Designing a minibinder against a TPR-region protein

A lone tryptophan, set among leucines and tyrosines on a helix, marks this site on a bilaterian TPR-region domain-containing protein. The binder is a helical miniprotein of 70 residues. Every structure and binding effect here is computed, not measured.

Target sequence: MGTKTGHLMNPLPESPTTVLWLYYLLAQHYDRLGSIQQAHMYIDRAIQHTPTLIELFMVKAKIFKHAGDAREAARLMEQAQALDTADRYINSKCAKYMLRANMIKE

Starting binder: PPSPSELARKVEELSDEFIRALKAQGFHPDIDEETARLLDELADLLETGRDPERAAEILRRLAEYFRRNQ

Predicted complex (target, then binder):
């Protein structure tokens, strides 16, 4: 069982935790530059490293949103919500992404 | 010379300093391409355990870089 939130509040105690944050930074860097392929490469490496960390799915959703794929962004936010059902912030964000994707009834 | 475990602890200490500096930036700092290459090299060194002295050097540079850009 993971930490209470799976958030950045409780990073892993080992060197691999640092690697996670390196990939996290690189993903966001390339997303800001519009280099979508590189952004996905690094966020996927981060997810492979720590597949239960909610923040990673939020960043991946943001990358898809910026690329214009609101449906996939909403799907990823739903996945993040499933990992942290007690976090009201995640639940609110997921509803907003689903509305953008027109996944809630038209 | 420091033992492998002492060097590993040093790398961990420097990693904590780096993360602290990064937290001060909100985990979303602007970085340039040179810094991005250093981040990628550091990730490889940490995953393989290869050349912890180089990893420590990169960590020191990154902590200083992010402190200066506050």
């Amino acid at each position: 069982m993971g930490t209470k939130t799976g958030h950045l509040m409780n990073p892993l105690p080992e060197s691999p935790t640092t690697v996670l944050w390196l990939y996290y930074l690189l993903a966001q860097h390339y997303d800001r530059l519009g280099s979508i392929q590189q952004a996905h490469m690094y966020i996927d490496r981060a997810i492979q490293h720590t597949p239960t960390l909610i923040e990673l799915f939020m960043v991946k959703a943001k990358i898809f949103k910026h690329a214009g794929d609101a449906r996939e962004a909403a799907r990823l936010m739903e996945q993040a919500q499933a990992l942290d059902t007690a976090d009201r912030y995640i639940n609110s964000k997921c509803a907003k992404y689903m509305l953008r994707a027109n996944m809630i009834k038209e | 010379p420091p033992s492998p475990s002492e060097l590993a602890r040093k790398v961990e200490e420097l990693s904590d300093e780096f993360i602290r500096a990064l937290k001060a930036q909100g985990f979303h700092p602007d970085i340039d391409e040179e810094t991005a290459r250093l981040l990628d090299e550091l990730a490889d060194l940490l995953e393989t355990g290869r050349d912890p002295e180089r990893a420590a050097e990169i960590l020191r540079r990154l902590a200083e870089y992010f402190r200066r850009n506050q």

The binder's first two helices and their connecting loop lie against the target's Trp21, Leu22, Leu25 and their neighbors. Each step applies several binder mutations to the running best, initially the starting design, so explanations are inferences.

Q: Step 1 is Phe18Tyr/Ile19Arg/Glu33Tyr. Phe18 touches the target's Thr18 and Leu22, Ile19 rests on its Trp21, and Glu33 hydrogen-bonds to its Tyr30. What happens?

A: The variant underperforms in silico and is dropped. The binder shifts: Tyr18 meets the target's Leu25 and hydrogen-bonds to its His29, while Arg19 and Tyr33 find no steady partner. Adding polar groups to a hydrophobic face may disturb the fit.

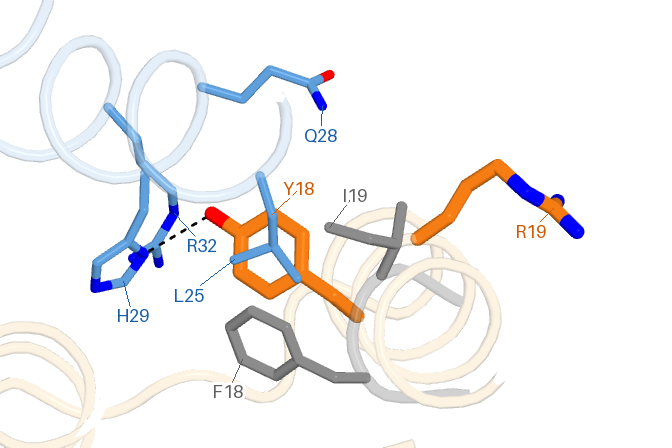
Phe18Tyr/Ile19Arg near target Leu25 and His29, with the old binder overlaid on the new pose, old side chains gray, new ones orange and target residues blue. Throughout, dashed lines are the polar contacts of just the one model drawn; the discussion ignores those that don't recur across predictions.

Q: Ser15 hydrogen-bonds to the target's Thr18, Leu46 lies against its Thr18 and Val19, and Glu33 bonds to its Tyr30. How does step 2, Ser15Trp/Glu33Ile/Leu46Val, fare?

A: It comes out far behind in the prediction, with no reliable placement on the target. Tryptophan may crowd the serine's spot, and valine may fall short of leucine's partners.

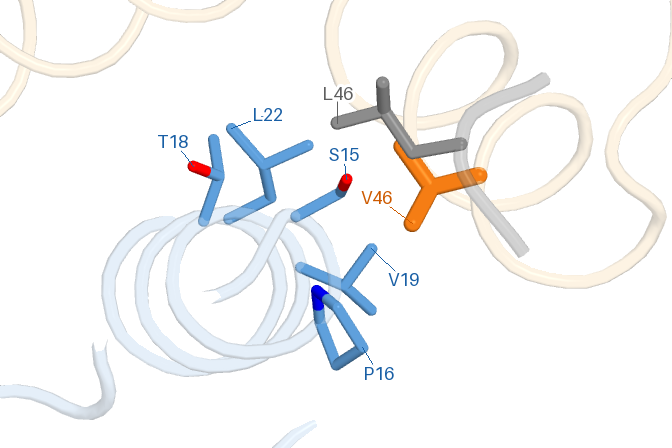
Leu46Val overlaid on the earlier pose, near target Thr18, Val19 and Leu22.

Q: Step 3 tries Ile19Met/Glu33His/Leu39Ile. The original residues contact the target's Trp21, its Tyr30, and its Leu25 and Leu26, respectively. Does the prediction move?

A: It is about level, so the running best stays. Met19 keeps the target's Trp21, Ile39 adds its Leu22, and His33 only grazes its His29 and Leu33. Similar hydrophobic side chains seem interchangeable here, and Glu33's bond looks dispensable.

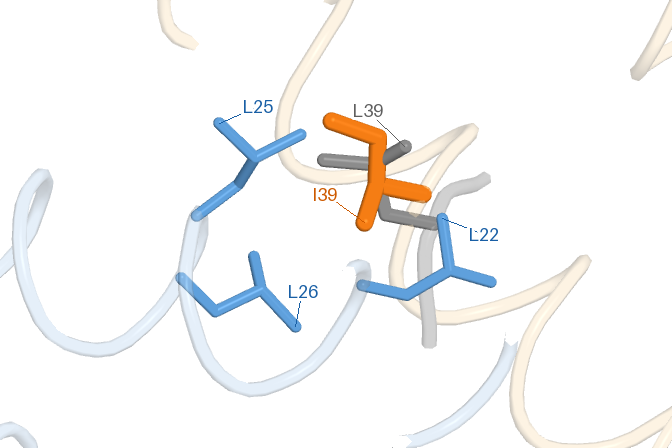
Leu39Ile beside target Leu22, Leu25 and Leu26.

Q: Binder Leu22 touches the target's Leu25, Leu39 its Leu25 and Leu26, and Glu47 its Val19 and, by a hydrogen bond, Tyr23. What of step 4, Leu22Arg/Leu39Val/Glu47Phe?

A: The variant is greatly inferior by the score, and its position is uncertain. Arginine would bring a charge against a leucine, while phenylalanine cannot keep glutamate's hydrogen bond.

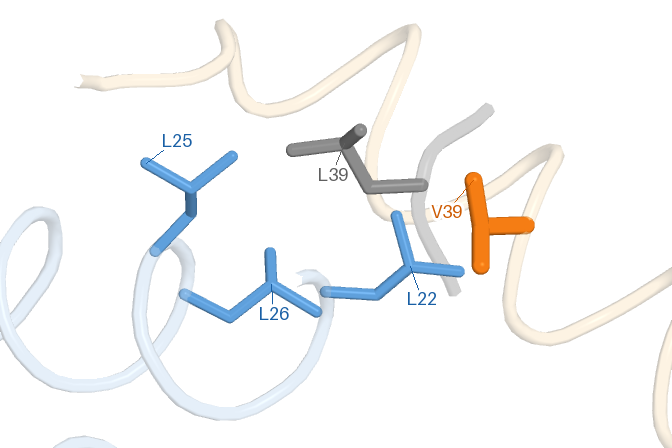
Leu39Val overlaid on the earlier pose, near target Leu22, Leu25 and Leu26.

Q: Step 5 is Ser15Tyr/Leu22Tyr/Phe27Ile. The serine bonds to target Thr18 and the leucine meets target Leu25, while Phe27 rests on target Trp21 and makes a backbone hydrogen bond with target Gln28. How does it compare?

A: It underperforms badly in silico, without a dependable pose. Losing the aromatic partner of the target's Trp21 could matter, as could either bulky tyrosine.

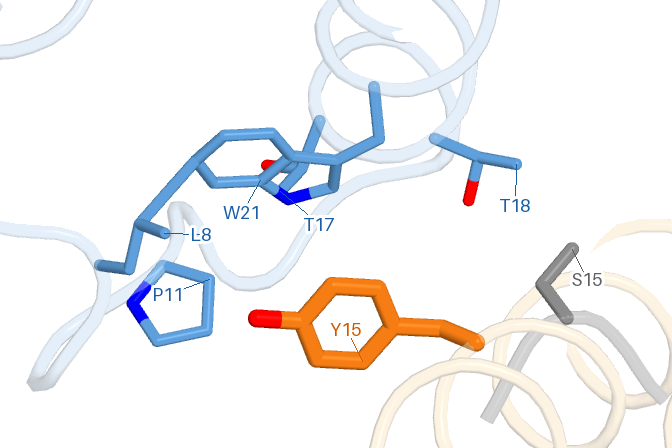
Ser15Tyr overlaid on the earlier pose, near target Thr17, Thr18 and Trp21.

Q: On the second helix, Leu39 touches the target's Leu25 and Leu26, Asp40 hydrogen-bonds to its Tyr42, and Ala43 sits against its Leu22 and Tyr23. What does step 6, Leu39Phe/Asp40Ala/Ala43Glu, do?

A: The design falls far behind, and the prediction cannot place it with confidence. The larger side chains may hold the helix off the target, and alanine gives up the hydrogen bond.

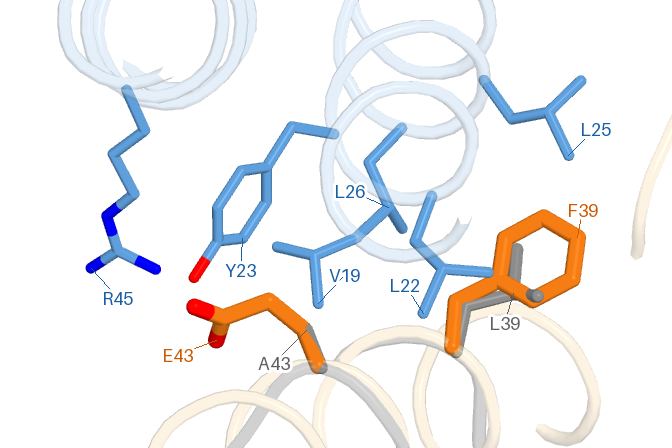
Ala43Glu/Leu39Phe overlaid on the earlier pose, near target Leu22, Tyr23 and Leu26.

Q: Step 7, Leu22Gln/Phe27Tyr/Glu33Ile, alters the residues touching the target's Leu25, Trp21 and Tyr30, respectively. What is the result?

A: By the score it is much inferior, with no trustworthy pose. Glutamine's amide and tyrosine's hydroxyl may both be costly to bury against hydrophobic surface.

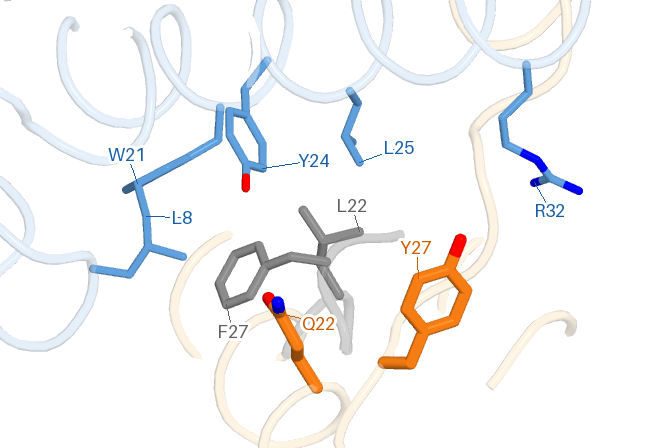
Phe27Tyr/Leu22Gln overlaid on the earlier pose, near target Trp21, Tyr24 and Leu25.

Q: Ile31 leans on the target's His29, while Ser15 and Glu33 bond to its Thr18 and Tyr30. Where does step 8, Ser15Arg/Ile31Val/Glu33Gln, land?

A: It lands behind in the prediction. Arg15 touches the target's Ser15 and Thr18 without the hydrogen bond, Val31 keeps its His29, and Gln33 just brushes that histidine. Losing serine's short-range bond is a plausible cost.

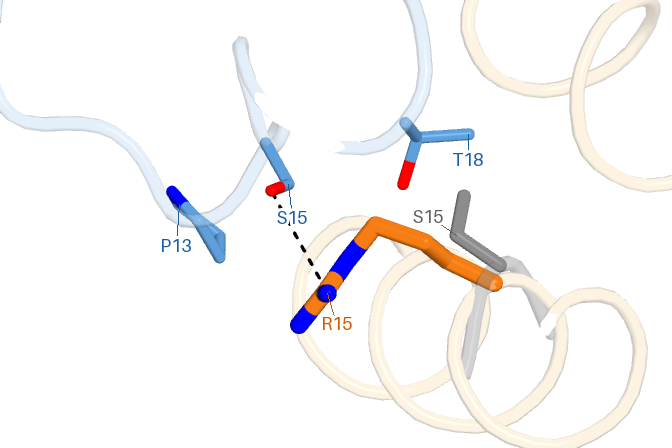
Ser15Arg beside target Pro13, Ser15 and Thr18.

Q: Step 9 is Glu12Asp/Ala43Pro/Leu46Phe. Glu12 has no steady partner, Ala43 meets the target's Leu22 and Tyr23, and Leu46 its Thr18 and Val19. What follows?

A: The variant underperforms severely in silico and has no convincing pose. Proline, lacking a backbone NH, probably distorts the second helix, and phenylalanine may not fit leucine's space.

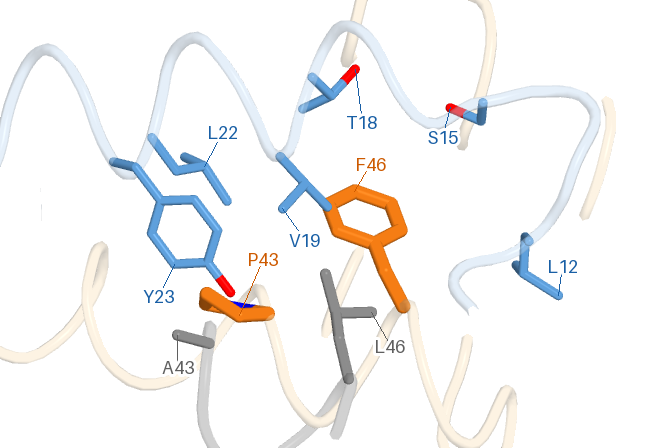
Leu46Phe/Ala43Pro near target Thr18, Val19, Leu22 and Tyr23.

Q: Binder Leu22 and Pro29 both touch the target's Leu25, and Phe27 its Trp21. How does step 10, Leu22Arg/Phe27Tyr/Pro29Ala, turn out?

A: It is far inferior by the score, with no firm placement. Polar groups at 22 and 27 are again suspects, though their effects cannot be separated.

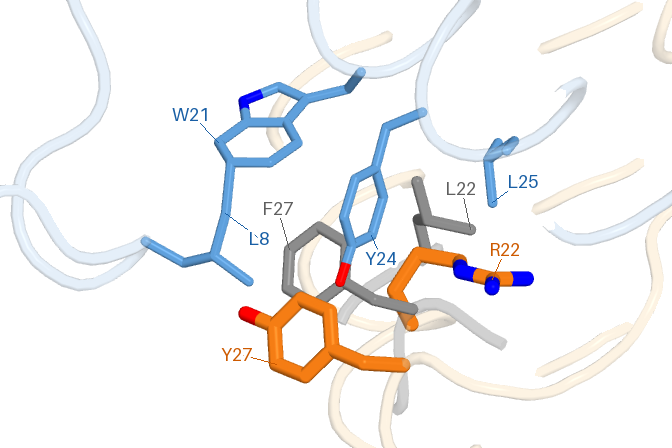
Leu22Arg/Phe27Tyr overlaid on the earlier pose, near target Trp21, Tyr24 and Leu25.

Q: Step 11 makes Glu12Gln/Leu22Phe/Asp40Glu. Glu12 lacks a steady contact, the leucine touches target Leu25, and Asp40 bonds to target Tyr42. How does it do?

A: It outperforms in silico and becomes the running best. Phe22 spans the target's Trp21, Tyr24 and Leu25. Glu40 lies against the target's Leu26 and hydrogen-bonds to its Tyr30 and Tyr42, while Gln12 still has no partner. A wholly nonpolar ring and a longer acid probably fill out the interface, though neither can take sole credit.

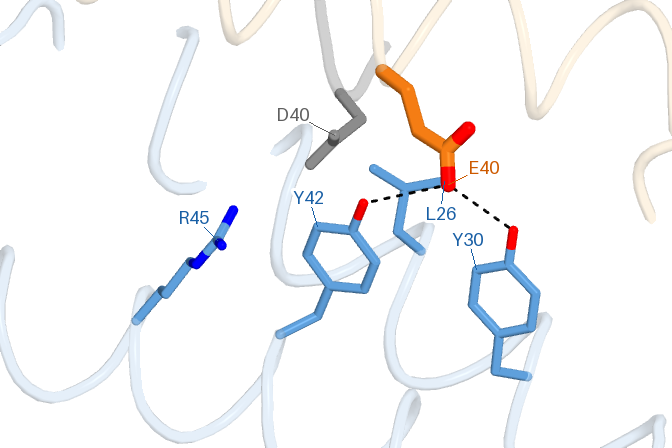
Asp40Glu beside target Leu26, Tyr30 and Tyr42.

Q: Phe27 now rests on the target's Trp21 and Tyr24, Ala36 on its His29, and Glu40 bonds to its Tyr30 and Tyr42. What comes of step 12, Phe27Val/Ala36Tyr/Glu40Tyr?

A: The prediction puts it far behind. Val27 scarcely reaches the target's Gln28, and Tyr40 touches its Tyr42 without the hydrogen bonds. Tyr36 meets the target's Leu26 and His29, but binder Asp30 loses its salt bridge to target Arg32. The added bulk apparently cannot replace these contacts.

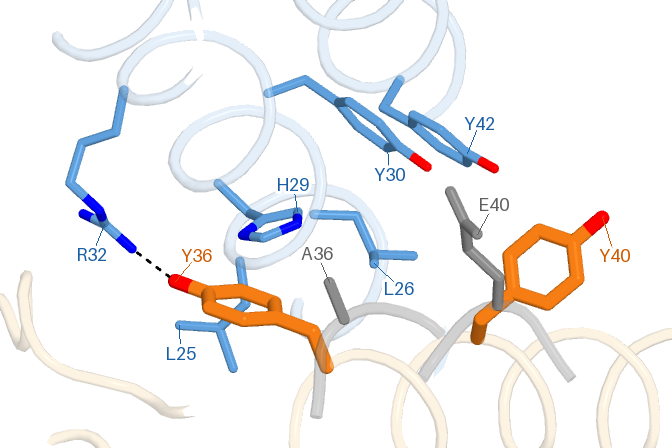
Glu40Tyr/Ala36Tyr near target Leu26, His29, Tyr30 and Tyr42.

Q: Step 13 is Gln25Asn/Pro29Val/Leu39Ala. Gln25 has no steady contact, Pro29 touches the target's Leu25 and bonds through the backbone to its Arg32, and Leu39 meets its Leu25 and Leu26. What is the effect?

A: The variant is superior by the score and becomes the running best. Asn25 has no partner, Val29 only skims target Leu25, and Ala39 keeps just target Leu26. Binder Ile31 gains target Leu25, but other contacts disappear, so the contacts do not readily explain the gain.

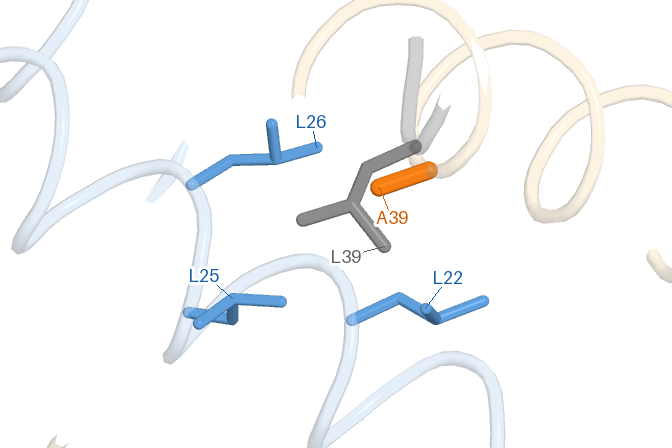
Leu39Ala beside target Leu22, Leu25 and Leu26.

Q: Binder Ser15 and His28 hydrogen-bond to the target's Thr18 and Gln28, and Asp30 pairs with its Arg32. What about step 14, Ser15Tyr/His28Gln/Asp30Glu?

A: It underperforms in silico. Tyr15 lies against the target's Glu14, Ser15 and Thr18, Gln28 makes only glancing contacts, and Glu30 touches target Arg32 without a salt bridge. The lost polar bonds are the likely cost.

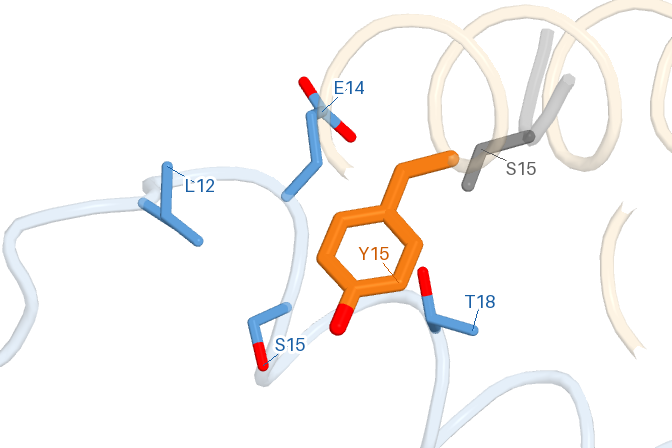
Ser15Tyr beside target Glu14, Ser15 and Thr18.

Q: Step 15 tries Ile31Tyr/Glu47Arg/Arg50His. Ile31 touches the target's Leu25 and His29, Glu47 bonds to its Ser15 and Tyr23, and Arg50 has no steady partner. How does it rank?

A: This variant comes out behind in the prediction. Tyr31 keeps isoleucine's partners and His50 finds none, while Arg47 barely reaches target Tyr23. Reversing the charge at 47 probably hurts by removing hydrogen-bond acceptors.

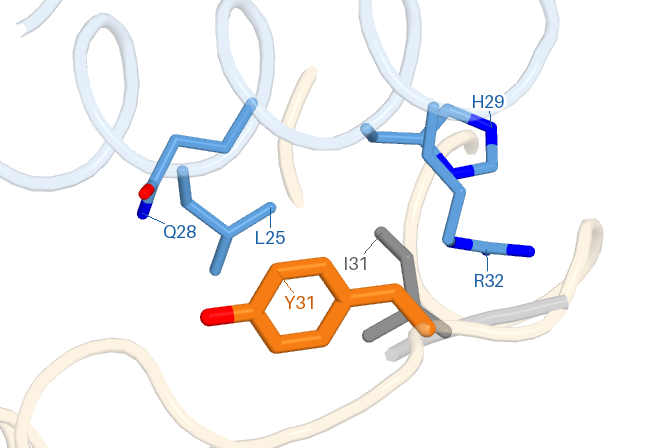
Ile31Tyr beside target Leu25, His29 and Arg32.

Q: Asp30 pairs with the target's Arg32, Ala43 sits against its Leu22, and Thr48 has no steady contact. What does step 16, Asp30Glu/Ala43Glu/Thr48Ala, bring?

A: The result is inferior by the score. Glu30 keeps the salt bridge, and Glu43 bonds to the target's Tyr23 and Arg45 but leaves its Leu22. Binder His28 loses its hydrogen bond and Ile31 loses target Leu25, suggesting that the new bonds come at the expense of fit.

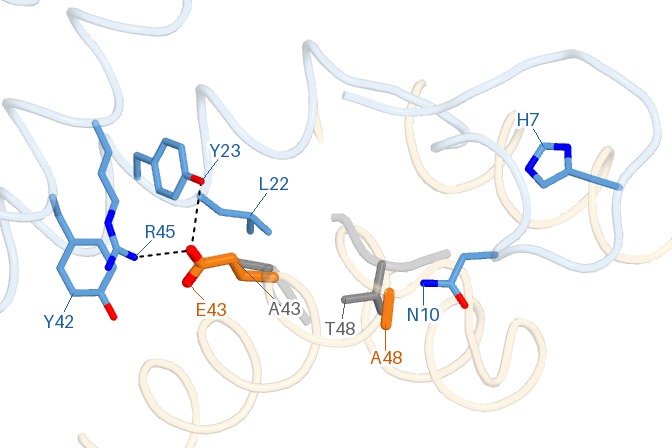
Ala43Glu/Thr48Ala with target Leu22, Tyr23, Tyr42 and Arg45.

Q: Step 17 is Phe27His/Arg37Glu/Ala43Phe. Phe27 contacts the target's Trp21 and Gln28, Arg37 has no steady partner, and Ala43 touches target Leu22. Where does it stand?

A: It underperforms by a wide margin in silico. His27 meets the target's Trp21 and Tyr24 but loses the backbone bond. Phe43 touches target Tyr23 instead of Leu22, and Glu47 loses the target's Ser15 and Val19. Bulk at 43 may push the helix away.

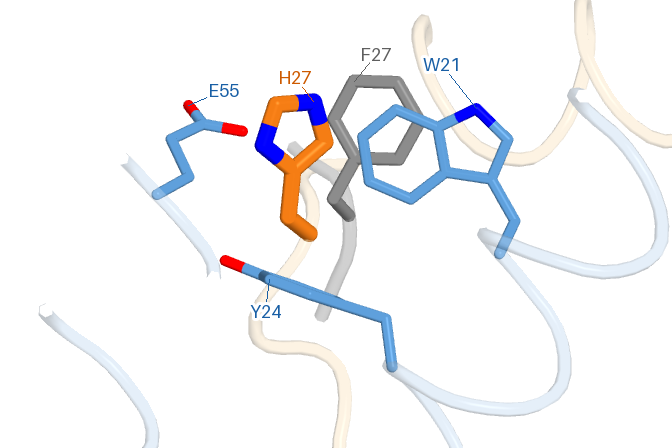
Phe27His beside target Trp21, Tyr24 and Glu55.

The overall best is the step 13 design, carrying Glu12Gln/Leu22Phe/Gln25Asn/Pro29Val/Leu39Ala/Asp40Glu. It comes out far ahead of the start in the prediction, with a confidently modelled interface.

Final binder: PPSPSELARKVQELSDEFIRAFKANGFHVDIDEETARLAEELADLLETGRDPERAAEILRRLAEYFRRNQ

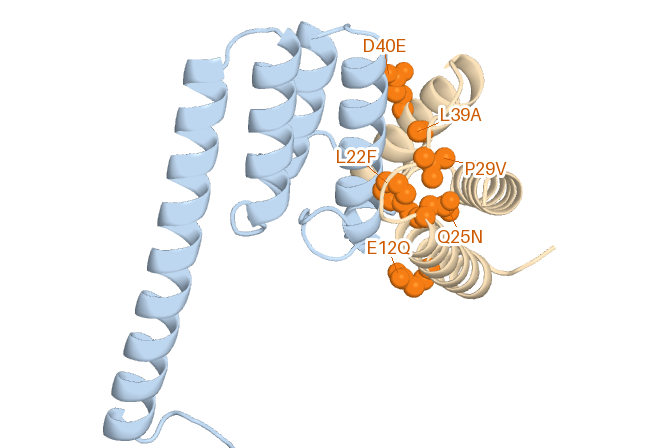
The final complex, with the target pale blue, the binder pale orange and the side chains changed from the start as orange spheres.

For this target, the predictions favor a hydrophobic center. Binder Ile19, Phe22 and Phe27 cover the target's Trp21, while Phe18, Leu42 and Leu46 line its Thr18, Val19 and Leu22 patch. Binder Ile31 and Phe66 join Phe22 on its Leu25. Alanine suits binder position 43 and suffices at 39.

Around that center, the predictions favor well-placed polar partners: binder Ser15 for target Thr18, His28 for target Gln28, Asp30 for target Arg32, Glu40 for target Tyr30 and Tyr42, and Glu47 for target Ser15 and Tyr23.

They argue against polar or charged groups at binder position 22, bulk at 15 or 43, proline in the second helix, and replacing Phe27 or the acids at 40 and 47. Because the mutations come in groups, these preferences are patterns across variants and do not isolate any single residue's effect.